The target is a barstar family protein from Halomonas. Its binding site combines hydrophobic side chains and exposed strand backbone with acidic residues in neighbouring loops and a helix.

Target sequence: MTSHSSSQALARFLADPAHGGVYRLTASRAEGFIEADGLDWHCLSVPHRWTRETLLDALAVSLAFPDYFGRNWDAAWDCLTELGWEAGRAQVILLPAAPADDTAMAIFLDLMREACDHWAVRGKTLAVLLVEEGSDARAEAEHISADSEVPAWLTALPHLPEVGLGEGD

Starting minibinder, 73 residues: SEERERLRKELRRMQIELVLNQVEYEKQRGQILAAGDAGAPEQLRRLEEKFLPELARQFAAIQEQKAAVARAQ

This is the structural model for those sequences.
Amino acid sequence: MTSHSSSQALARFLADPAHGGVYRLTASRAEGFIEADGLDWHCLSVPHRWTRETLLDALAVSLAFPDYFGRNWDAAWDCLTELGWEAGRAQVILLPAAPADDTAMAIFLDLMREACDHWAVRGKTLAVLLVEEGSDARAEAEHISADSEVPAWLTALPHLPEVGLGEGD
Amino acid sequence: SEERERLRKELRRMQIELVLNQVEYEKQRGQILAAGDAGAPEQLRRLEEKFLPELARQFAAIQEQKAAVARAQ
């Protein structure tokens, strides 16, 4: 069962704080995590496009930043480094790929990488998963061949490793 | 508590489903724009009518579920 195997494998993969980080994955893989237990999930949602303002708002809503949050990157850093951890479970921030201000998205992803690194040295796993369109390898290959304007911040994101597939149980 | 854990599991499902629904919307929007035919403005309006109200309802439901989790003991 893909969803059952995927949920166990993801929690096991993220039990190692060194595996915290910012990754991309397809919607098909993300659907396999609907039944994932052992992780704390936070979704970010956008009403139109990712901008500095909507990224900061989405973080504040999803992670329940305090009402006095200053709505700037330095204030977001303070909040991201003060997260609470329930039972030591890894925390996963999930967001959809969507139209974006490339500069704001690049800054956001750098901030999140730093936050993931901050927690990793403290023995806590924070992961950020950017979910992009695509349901199988053939569909992705076709879209890749037509990718003349793919932003640099997207190409810099590693794919979430294919944990649990071909692992030899 | 068992009730709090049940509400948290449902919140997880709602959150992942919102993100998946948003990605599907963006996929279909991209397909209409890439095709670039004369009907694109009408196709985009129909797509928005299909998705945007549901995305808004899902977001609102997530906020209610978060409140329910916070109230549970």

The binder's first helix lies across target I34, W41, C43 and P96, with support from its second helix. All structures and outcomes here are computed, and none is measured in a lab. Each candidate edits the best binder so far, called the template, beginning with the starting design.

Is binding better after R12F/Q15Y, or not? Binder R12 hydrogen-bonds to the backbone of target I34 and A36 and pairs with D37, while binder Q15 bonds to the backbone of target W41.

Prediction: Not. It's far worse. Both rings find nonpolar contacts, but these probably cannot repay the lost hydrogen bonds.

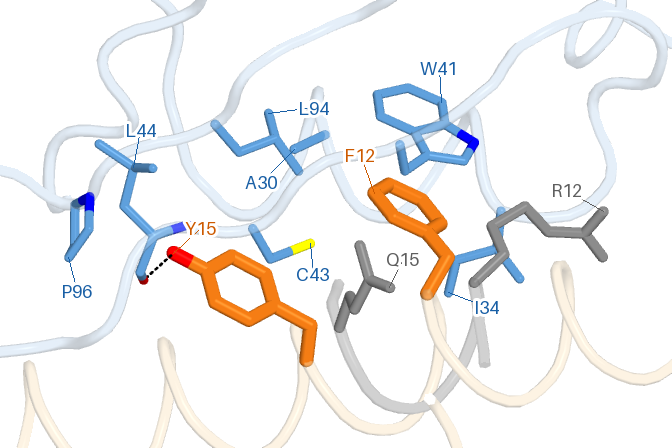
R12F/Q15Y near target I34, W41 and C43, with old side chains gray, new ones orange and target residues blue. Only one of the repeated predictions is pictured each time, with dashes for its possible hydrogen bonds; the text goes by what most predictions agree on, which may be fewer bonds.

Can you tell whether L18H/L20K binds better or worse than the template? Binder L18 grazes target C43 and S45, and binder L20 rests against target A27, A30 and E31.

Prediction: Better, and this becomes the template. The histidine hydrogen-bonds to target S45, and the lysine forms a salt bridge with target E31. Either may help by giving a polar neighbour a suitable partner.

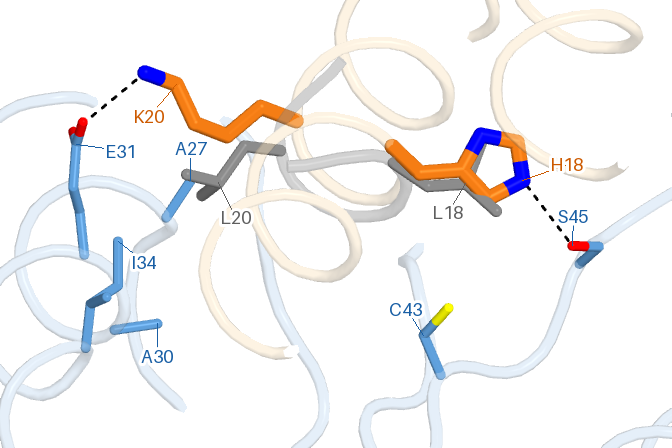
L18H/L20K beside target E31, C43 and S45.

Does Y25L/E26V bind less well than the template? Binder Y25 has no lasting contact, while binder E26 lies against target A98 and P99.

Prediction: Yes, far less well. The binder shifts, the valine meets target P96, V131 and E133, and salt bridges to target R89 and E35 disappear. The shift may explain the loss, though either edit could cause it.

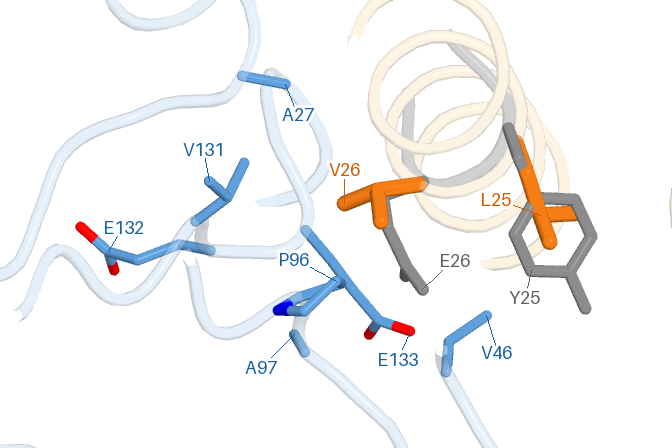
Y25L/E26V near target V46, P96 and V131, with the old binder laid onto the new pose.

Is R12Y/Q15H a help, a hindrance or neither for binding? The original residues hold the target backbone at I34, A36 and W41.

Prediction: A large hindrance. The tyrosine bonds to the backbone of target A30 instead, and the histidine simply touches target C43. The new bond appears to be a poor replacement for the original network.

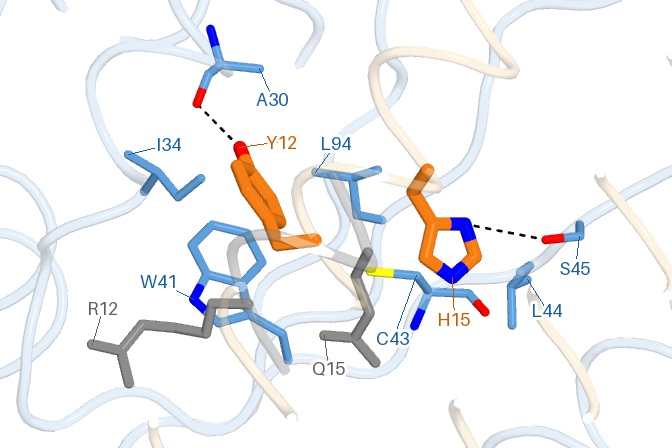
R12Y/Q15H among target A30, I34, W41 and C43.

Gain, loss or no change from R8Q/H18N? Binder R8 forms salt bridges with target D40 and E86, and binder H18 bonds to target S45.

Prediction: A large loss. The glutamine makes no lasting contact, and the asparagine only brushes target S45. Removing the charge pairs plausibly hurts, but their share cannot be separated from that of the hydrogen bond.

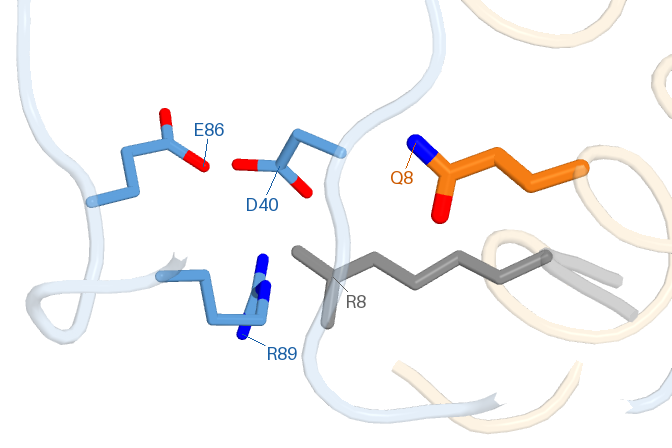
R8Q beside target D40, E86 and R89.

Is binding better after R12I/H18S, or not? Binder R12 bonds to the backbone of target I34 and A36, and binder H18 to target S45.

Prediction: Not. It's worse. The isoleucine sits against target I34 and W41, but its side chain cannot hydrogen-bond, and the serine seems too short to reach its partner.

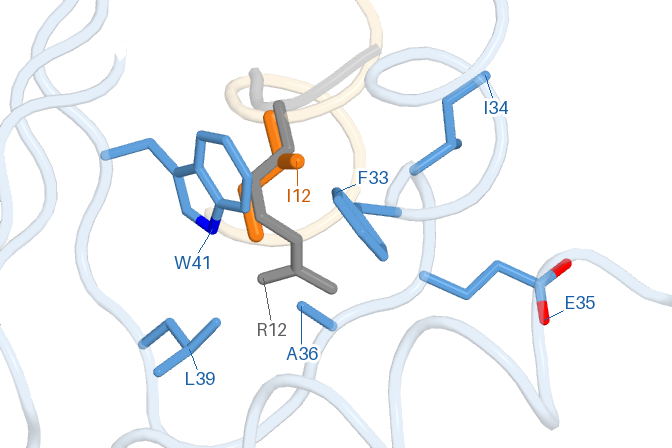
R12I near target I34, A36 and W41.

Would you say Q22R/R46V leaves binding better or worse? Binder Q22 bonds to the backbone of target L44 and V46, while binder R46 makes no regular contact.

Prediction: Neither; binding looks about equal, and the template stays. The new arginine keeps the bond to target V46 but not L44. Binder H18 also loses its bond to target S45, suggesting that bond is not essential.

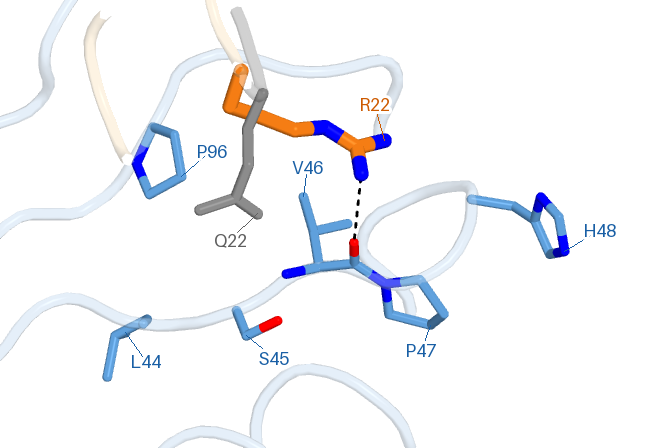
Q22R beside target L44, V46 and P96.

Does E17L/Q63M bind less well than the template? Binder E17 sits near the like charge of target E31, and binder Q63 has no settled partner.

Prediction: No, it binds better, and both edits join the template. The leucine meets target I34, and the methionine reaches target V61. Relief of repulsion and added hydrophobic contact may both contribute.

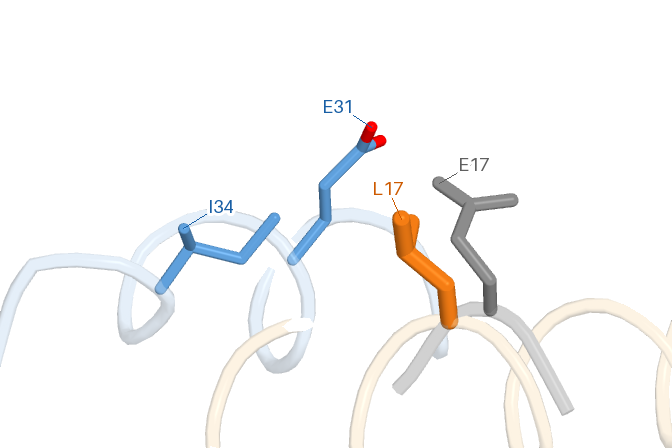
E17L next to target E31 and I34.

What is your verdict on E5D/K27I: help, hindrance or neither? Binder E5 just grazes target R89, and binder K27 leans on target E133.

Prediction: Neither, really, so the template stands. The aspartate loses a marginal contact and the isoleucine still touches target E133, so little of importance seems to change.

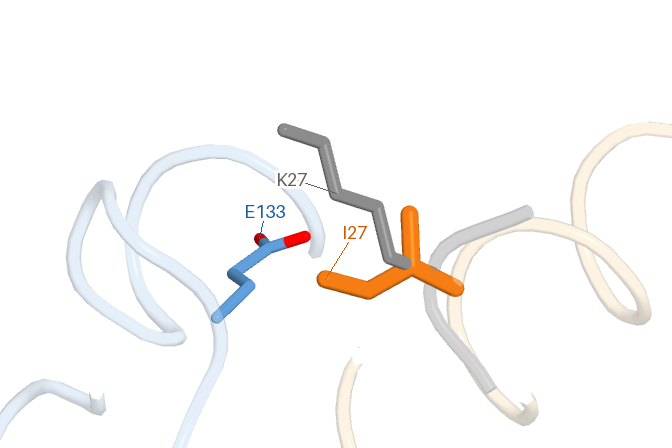
K27I beside target E133.

Gain, loss or no change from Q15K/H18Y? Binder Q15 now bonds to the backbone of target W41 and C43, and binder H18 to target S45.

Prediction: A large loss. The binder cannot be placed reliably, so there are no contacts to explain the result.

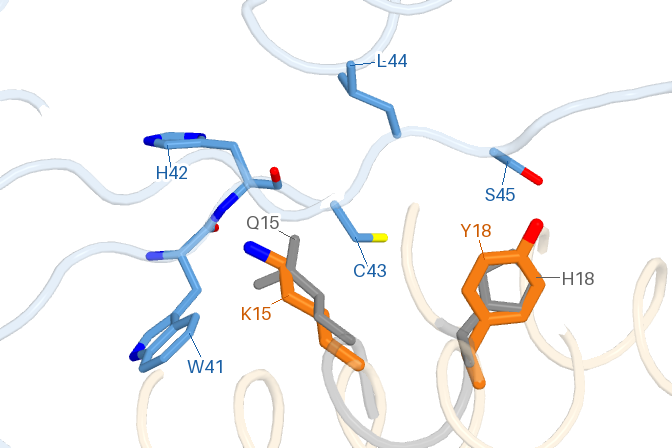
Q15K/H18Y laid onto the template's pose, near target W41, C43 and S45.

Is binding better after R12Q/E26F, or not? Binder R12 holds the backbone of target I34 and A36 and pairs with D37, while binder E26 touches target A98 and P99.

Prediction: Better, yes, and both edits carry forward. The glutamine keeps those backbone bonds and adds a bond to target W41, while binder K9 takes over target D37. The phenylalanine extends its position's contacts to target V46 and H48. Neither edit is tested alone, but position 12 seems to need hydrogen bonding more than charge.

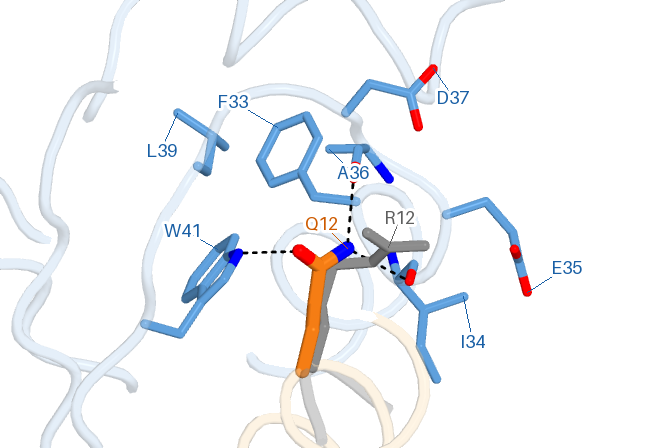
R12Q among target I34, A36, D37 and W41.

Can you tell whether Q15F/K20R leaves binding better or worse? Binder Q15 bonds to the target strand at W41 and C43, and binder K20 pairs with target E31.

Prediction: Worse. The arginine preserves the salt bridge, while the phenylalanine covers the strand without bonding to it, making it the likelier cause.

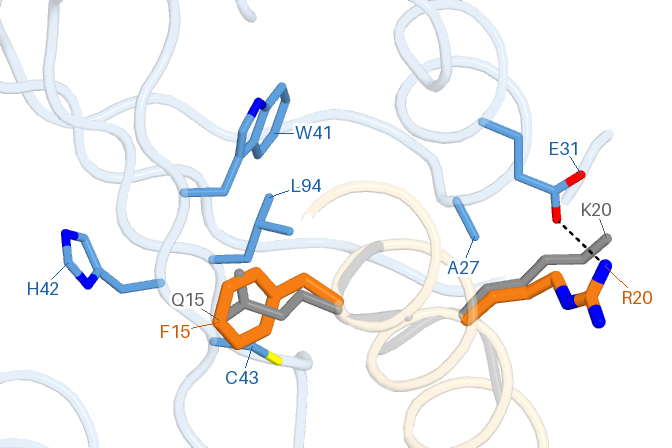
Q15F/K20R near target E31, W41, H42 and C43.

Does Q15F/L33A bind less well than the template? The same strand-bonding glutamine changes, now alongside binder L33, which has no lasting target contact.

Prediction: Yes, less well. Again the backbone bonds vanish, and binder F59 and I62 lose touch with target C43. The same result with a different companion edit points to Q15F.

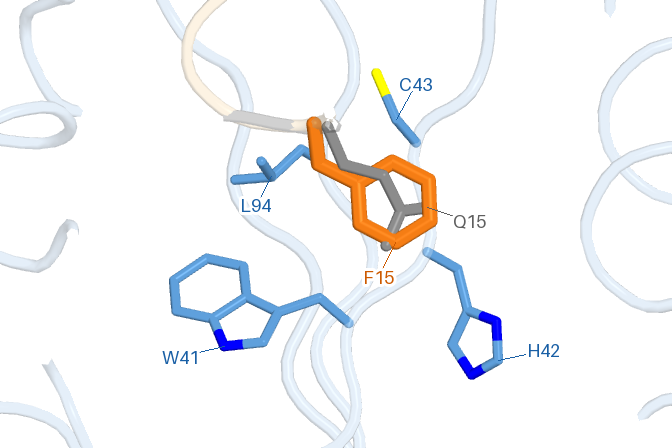
Q15F beside target W41, H42 and C43.

Would you call I16K/L17P a help, a hindrance or neither? Binder I16 nestles against target I34 and W41, and binder L17 against target E31 and I34.

Prediction: A large hindrance. The lysine leaves the hydrophobic patch to pair with target E35, and the proline makes no lasting contact. Lost packing is a likely cause, and proline may also distort the helix.

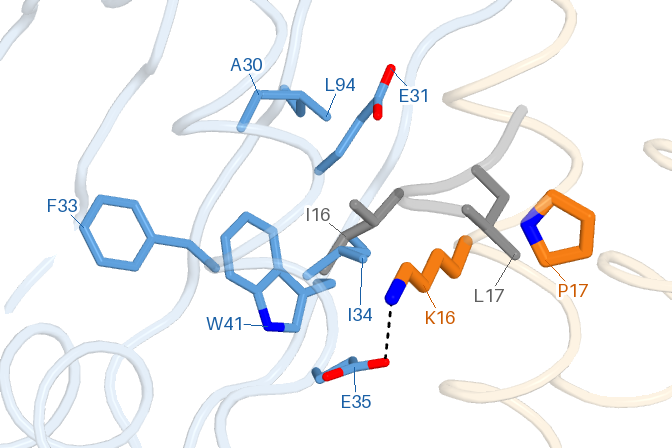
I16K/L17P near target E31, I34, E35 and W41.

Gain, loss or no change from M63L/K66H? Binder M63 touches target V61, and binder K66 bonds to the backbone of target S62.

Prediction: No real change, and the template stays. The leucine keeps the hydrophobic contact, while the histidine only skims target W41 and H42. The lysine's bond appears dispensable.

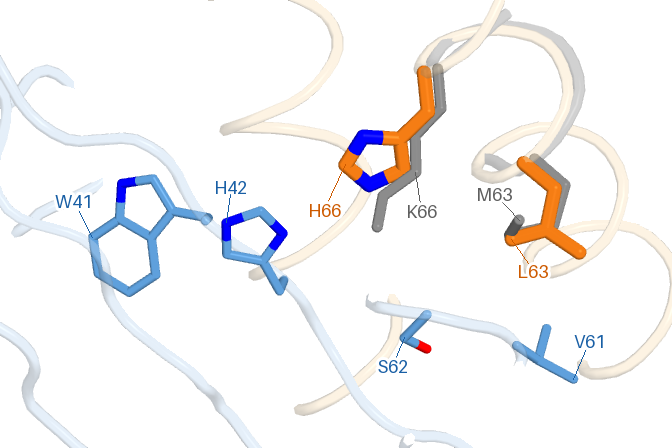
M63L/K66H near target W41, H42, V61 and S62.

Is binding better after I16E/G30Q, or not? Binder I16 rests on target I34 and W41, while binder G30 has no regular partner.

Prediction: Not. It's far worse. The binder moves, bringing the glutamate against target E35 and the glutamine against target G134. As with lysine, a charge at position 16 seems ill suited to the hydrophobic patch.

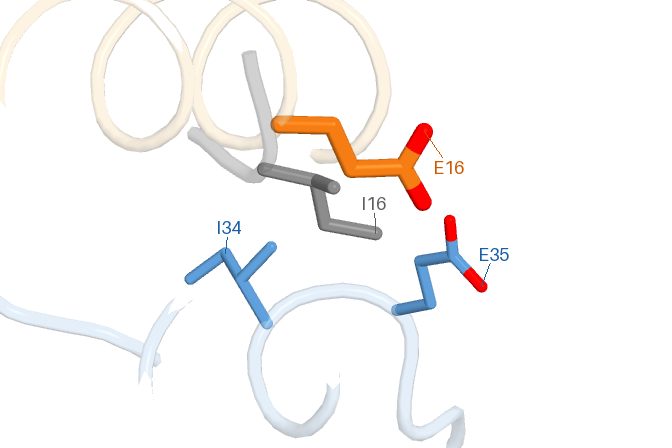
I16E near target I34 and E35, with the old binder laid onto the new pose.

The best design in the series carries R12Q/E17L/L18H/L20K/E26F/Q63M. It is predicted to bind far better than the start, with a confidently modelled interface.

Final sequence: SEERERLRKELQRMQILHVKNQVEYFKQRGQILAAGDAGAPEQLRRLEEKFLPELARQFAAIMEQKAAVARAQ

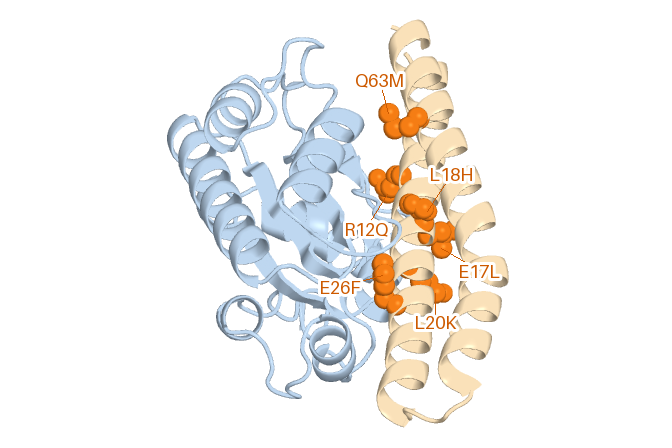
The final complex, with the target pale blue, the binder pale orange and side chains that differ from the start as orange spheres.

The predictions favor a binder whose first helix bonds to exposed target backbone through glutamines at positions 12 and 15. Around these, they favor hydrophobic side chains: binder 16 and 17 against target I34, binder 19 and 23 against target P96 and V131, and methionine or leucine at binder 63 against target V61. At binder 26, phenylalanine accompanies a gain and valine a large loss, so hydrophobicity alone may not suffice.

The favored polar partners are arginine at binder 8 for target E86, lysine at binder 20 for target E31 and, less certainly, histidine at binder 18 for target S45. Since the edits come in pairs, each preference is an inference. The predictions argue against aromatic or aliphatic residues at binder 12, replacing the glutamine at 15, a charge at 16, and an acid or proline at 17.